An arginine near the C-terminus of ParE, a plasmid stabilization system protein from Hyphomicrobiales, stands out in this site: a long loop of the starting minibinder gathers around it and forms hydrogen bonds to it through the backbone. All the complexes described here are models, and every binding outcome is predicted from them rather than measured.

Target sequence: MVQVTVAATADADTASILSDLETKAGKATAARYNSLFESVYDRLADYPDSGPLRQALGPNIRIGIVPPYIIIYRHVAADDTVTILRIVHGRREIASRLLGDRS

Starting binder, 89 residues: MSESMKKFIEAAEETLKNVEYQFGGIEGVDLNIAKRLLKSLIKIAKKSENLYDLAIKLEERYPGLFDEDPEDEETGNLILIIFVILEQM

This is the structural model for those sequences.
């Protein structure tokens, strides 16, 4: 339905994630996660607004999920395009944010 | 209880209230499991002094939560839930 485009930043994120997965868990696991990312992209083509807007991340920004990875994407209805902007390593991100707060 | 911890609990309770909007339609997320994890998270959060203390308690309850091994589906889902909460603070 809508076109899903992967930005260069997200391509780099994906390459890094799959390389880390291959090193830590082997080629089969890395291939499985690559398929999971593609499955999310296929779903976003049909349901581009499936998650709520995440205003703190920017205008028209939403998230998709392959736990523990977080897919940050933008949907611009005027262009009928979903752009995958970043893929965040969720465990690393959450550890940093929680353990950095000693209030 | 720190101000950040109070805001976290408030955001977590709001997320639970809107769990279907926040997580419905996301492939790989079971809403019943998400509700259960979110309720557990809130209980632990209410006993925590600050976000650091929360992280320590969560690691005890969910061993491997912050390990960089992606294979644990439950802790992976919990990481997602925490991310959504933090983005609402």
């Amino acid at each position: 339905m809508v076109q899903v485009t992967v930005a260069a930043t997200a391509d780099a994120d994906t390459a890094s994630i799959l390389s880390d997965l291959e090193t830590k868990a082997g080629k089969a696991t890395a291939a499985r996660y690559n398929s999971l990312f593609e499955s999310v992209y296929d779903r976003l083509a049909d349901y581009p607004d499936s998650g709520p807007l995440r205003q703190a991340l920017g205008p028209n920004i939403r998230i998709g999920i392959v736990p523990p990875y977080i897919i940050i994407y933008r949907h611009v209805a005027a262009d009928d395009t979903v752009t995958i902007l970043r893929i965040v390593h969720g465990r690393r991100e959450i550890a940093s944010r929680l353990l950095g707060d000693r209030s | 209880m720190s101000e950040s911890m109070k805001k976290f609990i408030e955001a977590a309770e709001e997320t639970l209230k809107n769990v279907e909007y926040q997580f419905g339609g996301i492939e790989g997320v079971d809403l019943n499991i998400a509700k259960r994890l979110l309720k557990s998270l809130i209980k632990i959060a209410k006993k925590s002094e600050n976000l650091y203390d929360l992280a320590i308690k969560l690691e005890e309850r969910y061993p491997g939560l912050f390990d960089e091994d992606p294979e644990d589906e439950e802790t992976g889902n919990l990481i997602l839930i925490i991310f959504v909460i933090l983005e609402q603070m």

That arginine is target R91. Beside it, the binder's fourth helix lies across target I65, I70 and I94, while its third helix meets target L98, L99 and the tail beyond. Each variant is made from the best design so far, called the parent.

## Variant 1: N50S

Binder N50, in the loop before helix 3, rests against target S103. Serine is predicted to be tolerated, with no real gain, so the parent stays. S50 has no lasting contact with the target, which suggests that the touch on the tail contributes little.

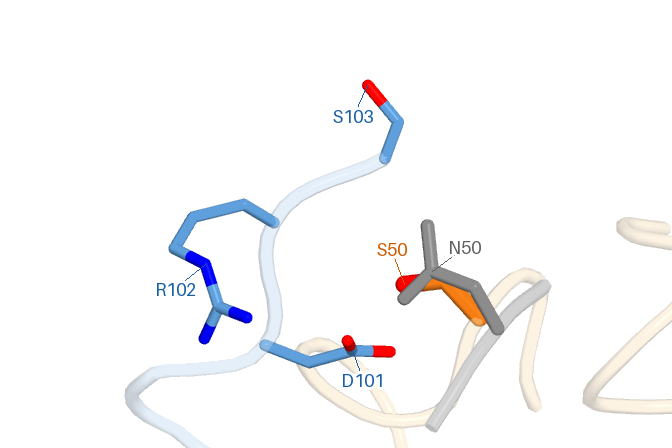
N50S beside target D101, R102 and S103, with the old side chain in gray, the new one in orange and target residues in blue. Here and below, any dashes link polar atoms that lie close in one sampled model; a bond that most other predictions lack is treated as absent in the text.

## Variant 2: G76I

Binder G76, in helix 4, only grazes target P67, P68 and R91. With isoleucine here, the variant is expected to be a weaker binder and is dropped. I76 makes just a glancing contact with P67, and binder L65 and D69 lose their backbone hydrogen bonds to R91. The branched side chain seems to disturb the loop while adding little packing.

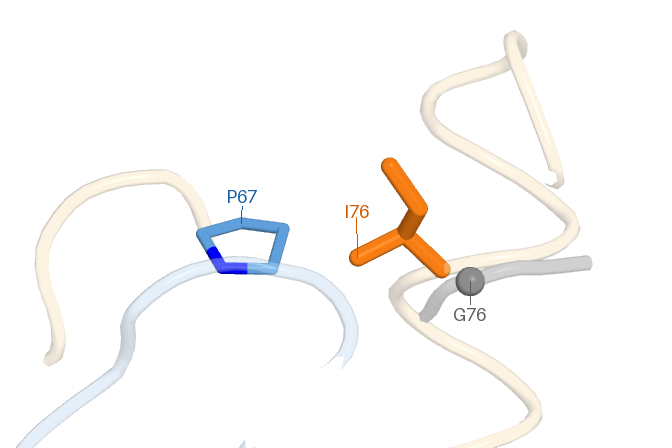
G76I near target P67, with the old binder laid onto the new pose.

## Variant 3: E27P

Binder E27 sits in the loop after helix 1, in faint contact with target R43 and I65. Proline leaves predicted affinity about the same and is not adopted. Its ring settles against R43, but the contact brings no evident benefit.

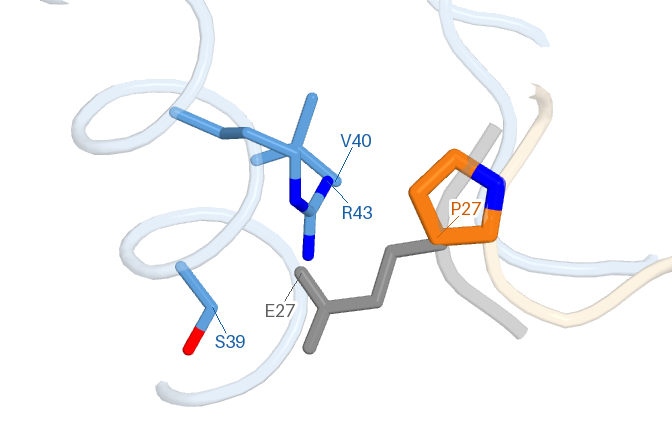
E27P with target S39, V40 and R43.

## Variant 4: E87W

Near the end of helix 4, binder E87 lies against target L57. Tryptophan is predicted to be damaging, so glutamate stays. W87 reaches target I72 as well as L57, yet binder Y21 leaves target P52, and hydrogen bonds from binder Q22 to target R54 and binder D69 to target R91 disappear. Accommodating the large ring probably costs more elsewhere than it earns locally.

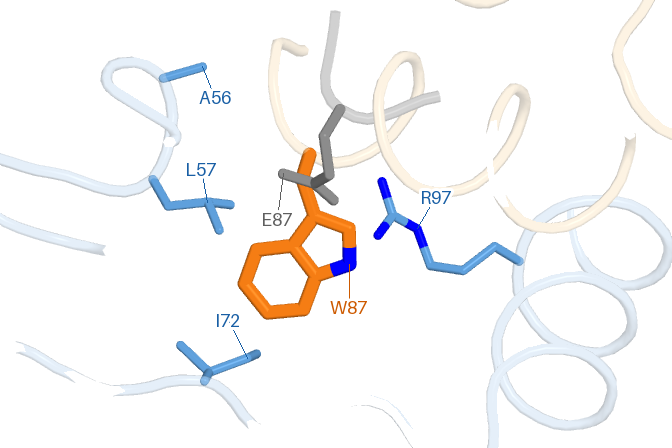
E87W among target A56, L57, I72 and R97.

## Variant 5: Y52I

Binder Y52, in helix 3, forms backbone-to-backbone hydrogen bonds with target L98 and D101 and leans on L99 and R102. Predicted affinity is lower with isoleucine, and the parent stands. I52 keeps only the L99 contact, and neighboring binder L51 loses target D101. The tyrosine may hold the target's tail where the backbones can pair.

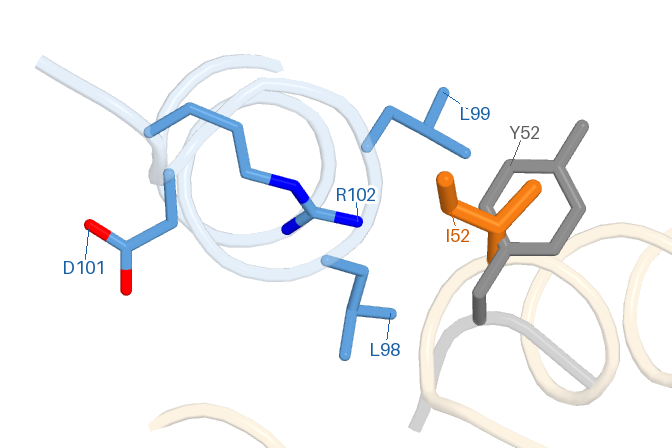
Y52I alongside target L98, L99, D101 and R102.

## Variant 6: N50Y

This substitution puts an aromatic ring in place of binder N50, which touches target S103. The variant is expected to be a weaker binder and is set aside. Its modeled pose is too uncertain for contacts to explain the result.

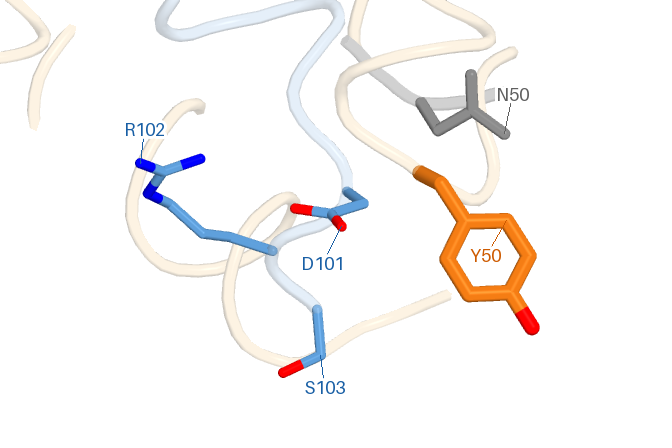
N50Y with target D101, R102 and S103.

## Variant 7: T75S

Binder T75, in helix 4, forms a hydrogen bond to target R91. Serine is predicted to be damaging and is not kept. The hydrogen bond survives, although binder Y21 loses contact with target P52. Threonine's extra methyl group may help orient the hydroxyl or support local packing, but the contacts do not settle the cause.

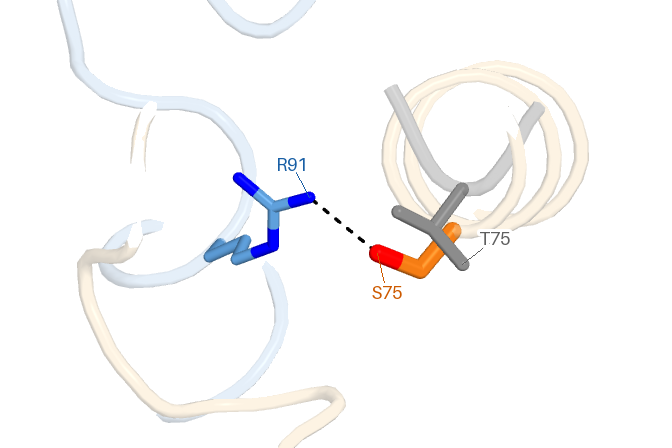
T75S next to target R91.

## Variant 8: E27N

Asparagine removes the charge of binder E27, which skims target R43 and I65. Predicted affinity is essentially unchanged, and so the parent remains. N27 lightly brushes target V40 and I65. Together with the proline result, this suggests that little depends on this side chain in the current parent.

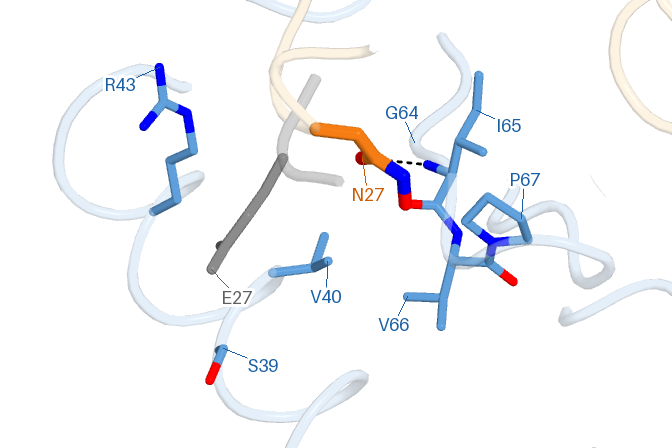
E27N near target residues including V40, R43 and I65.

## Variant 9: G76F

Phenylalanine replaces binder G76, which has no side chain to offer nearby target P67, P68 and R91. This variant is expected to be a far stronger binder and becomes the parent.

F76 lies against target I65, P67 and P68. The binder's long loop also adjusts: D69 engages target P68 and H89, and F66 gains a backbone hydrogen bond to R91 as L65 and D67 lose theirs. Aromatic rings stack well on prolines, and this one probably covers a nonpolar patch that glycine leaves bare. Isoleucine, shorter and branched close to the backbone, hardly reaches that patch, so shape appears to matter as well as hydrophobicity.

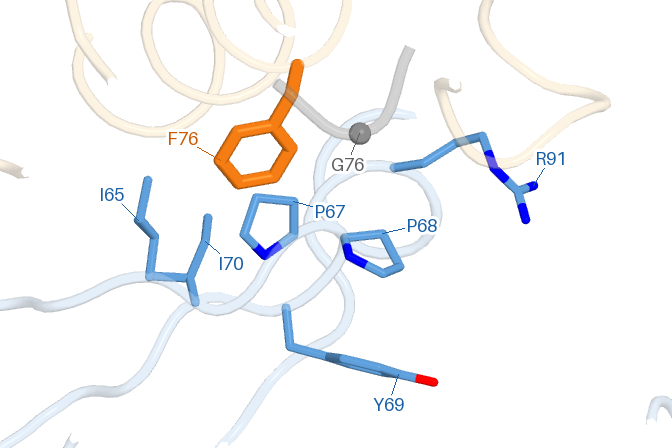
G76F with target I65, P67, P68, Y69, I70 and R91.

## Variant 10: I82L

Binder I82, in helix 4, sits against target I94. Predicted affinity is far lower with leucine than in the G76F parent, which is retained. L82 still meets I94, while the loop's hydrogen bonds to R91 rearrange and binder D69 loses target P68 and H89. Moving the branch point may alter how the helix seats, though the contacts do not account for so large a loss.

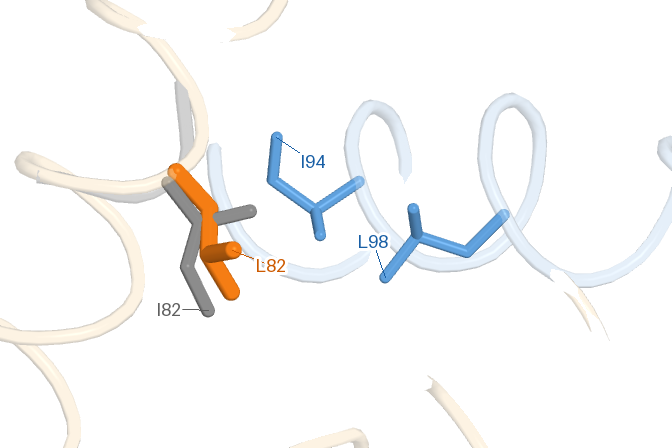
I82L beside target I94 and L98.

## Variant 11: F83L

In the parent, binder F83 extends from helix 4 to target I70, V88 and E93. Leucine is predicted to be severely damaging and is discarded. L83 contacts target G90 and I94 instead, and binder I26 loses target I63 and I65. The smaller side chain apparently cannot fill the ring's space against the target's strands.

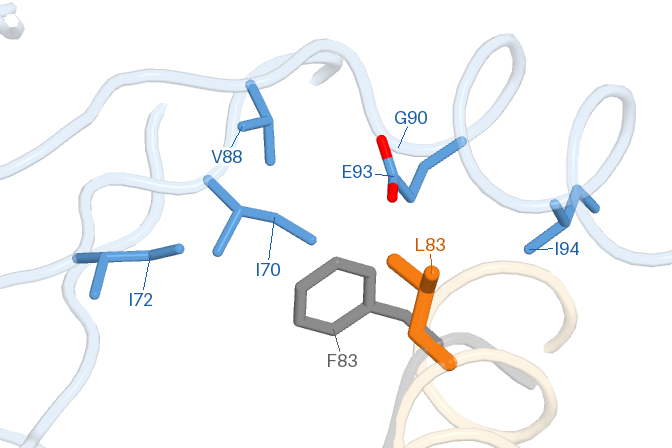
F83L among target I70, I72, V88, G90, E93 and I94.

## Variant 12: F66D

Binder F66, in the long loop, covers target I94, A95 and L98 and makes a backbone hydrogen bond to R91. The aspartate variant is expected to be a weaker binder, so phenylalanine stays. D66 loses these interactions and only grazes R91. A carboxylate is probably a poor match for this nonpolar helix face, even with an arginine nearby.

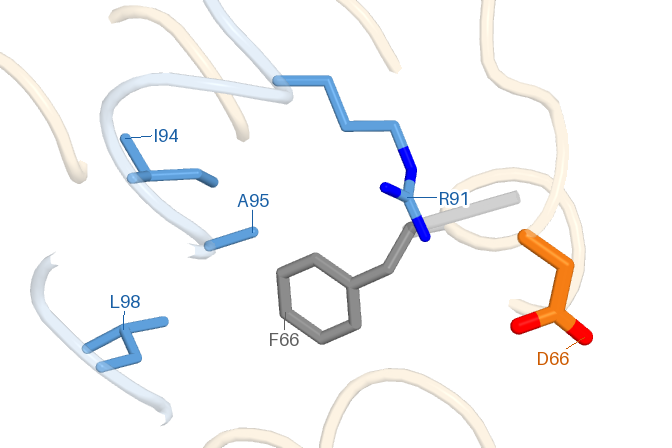
F66D with target R91, I94, A95 and L98.

## Variant 13: P70N

Binder P70, also in the long loop, has only a marginal contact with target P68 in this parent. Asparagine is predicted to be advantageous and is carried forward with G76F.

N70 rests against target R91 and forms a backbone hydrogen bond to it. Binder L65 regains its own bond to R91, and binder E68 gains a salt bridge to target K24 and a backbone hydrogen bond to H89. In exchange, binder F66 gives up its R91 bond and L98 contact, and binder D69 leaves target P68. Proline restricts the backbone and lacks an amide hydrogen, so replacing it plausibly lets the loop fit the arginine more closely.

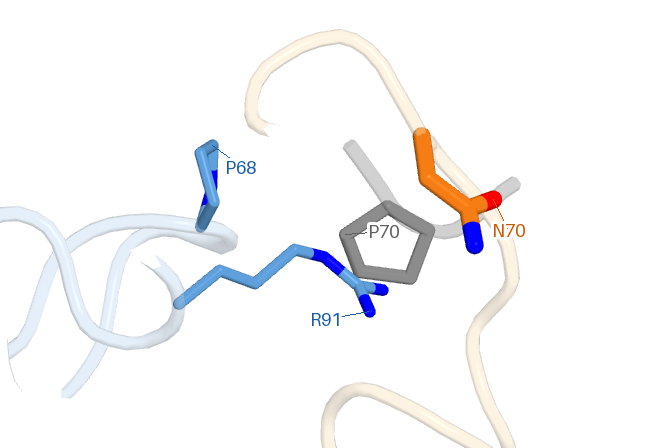
P70N near target P68 and R91.

## Variant 14: N50S

Serine again replaces binder N50, which in the new parent just brushes target D101. The substitution is predicted to be tolerated but offers no advantage and is not kept. S50 has no persistent target contact, and binder L51 loses D101 at no apparent cost.

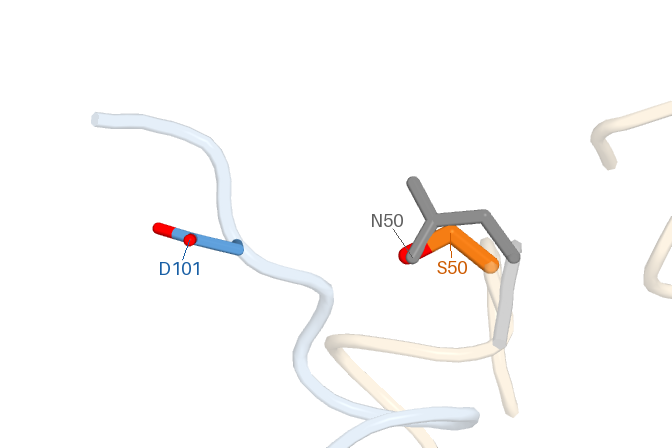
N50S beside target D101.

## Variant 15: T75E

This substitution puts a negative charge at binder T75, a hydrogen-bond partner of target R91. Predicted affinity is lower, and threonine remains. E75 loses the hydrogen bond and scarcely meets R91, forming no salt bridge. Glutamate may be too long for the geometry; since serine also falls short, the position seems to need threonine's particular shape.

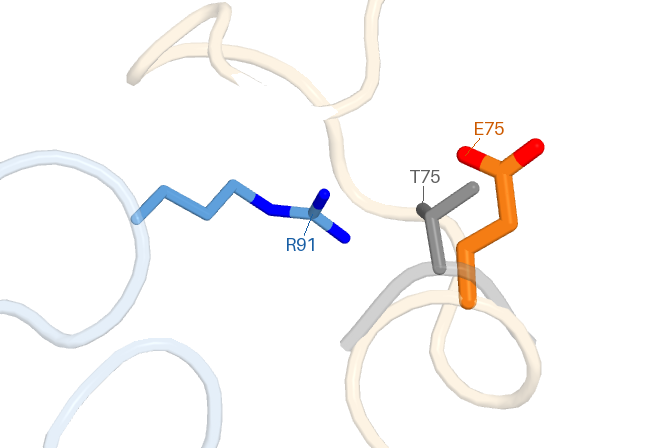
T75E next to target R91.

## Variant 16: D67Y

Binder D67 lies in the long loop, at the edge of contact with target R91. Tyrosine is predicted to be damaging and is not adopted. Y67 is similarly aloof, but its neighbors change partners. Binder L65 loses its bond to R91, and binder E68 its bonds to target K24 and H89, while E68 and D69 make new links to R91. The loss probably comes indirectly, through the loop's conformation.

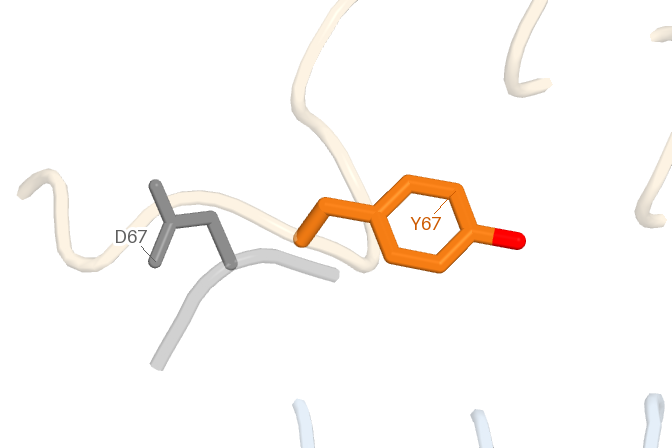
D67Y, with no target residue close enough to be drawn.

## Variant 17: A55I

Binder A55, in helix 3, nestles against target L98 and L99. With isoleucine, the variant is expected to be a weaker binder, and the parent is kept. I55 touches the same leucines, but binder Y52 loses its backbone hydrogen bond with L98, and binder L51 loses target D101. The added bulk likely wedges the tail away from the helix.

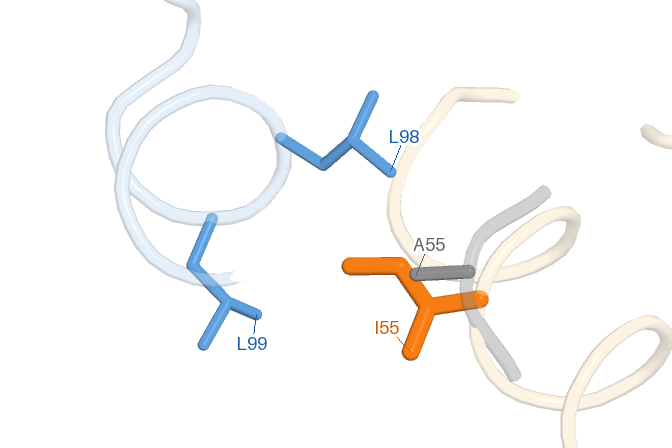
A55I against target L98 and L99.

## The resulting design

The best design is variant 13, which carries G76F and P70N. It is expected to be a far stronger binder than the starting design, and its interface is modeled with confidence.

Final sequence: MSESMKKFIEAAEETLKNVEYQFGGIEGVDLNIAKRLLKSLIKIAKKSENLYDLAIKLEERYPGLFDEDNEDEETFNLILIIFVILEQM

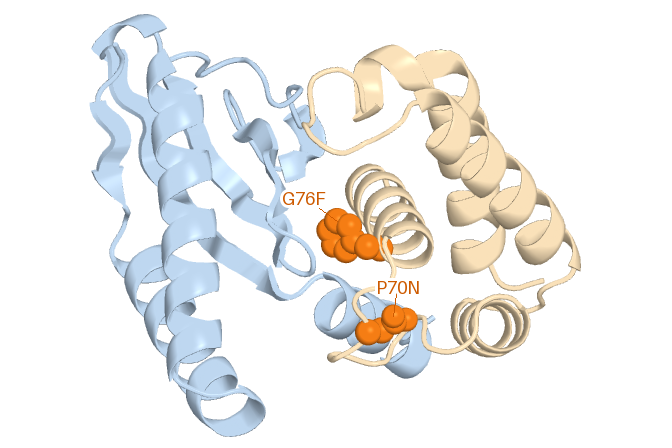
The whole final complex, with the target in pale blue, the binder in pale orange and the side chains that differ from the start as orange spheres.

## What the target wants from a binder

The predictions favor a closely fitted hydrophobic face on binder helix 4. The largest gain comes from phenylalanine at position 76, against target I65, P67 and P68. The same face needs isoleucine at 82 against target I94 and phenylalanine at 83 against target I70; leucine at either position lowers predicted affinity sharply. Binder I79, L80, V84 and L86 complete the face in the models but are untested.

Around target R91, the predictions favor a loop that offers backbone hydrogen bonds, with asparagine over proline at binder position 70, supported by threonine at 75. Binder F66 supplies nonpolar cover for target I94 and A95, and binder D67 is worth keeping despite its minimal contact. At target L98 and L99, the preferred binder residues are tyrosine at 52 and a small alanine at 55, which appear to let the backbones pair.

The changes to avoid in the binder, on these predictions, are acids at 66 or 75, isoleucine at 52, 55 or 76, and large aromatics at 50, 67 or 87. Proline or asparagine at 27 and serine at 50 are predicted to be tolerated, but bring no benefit.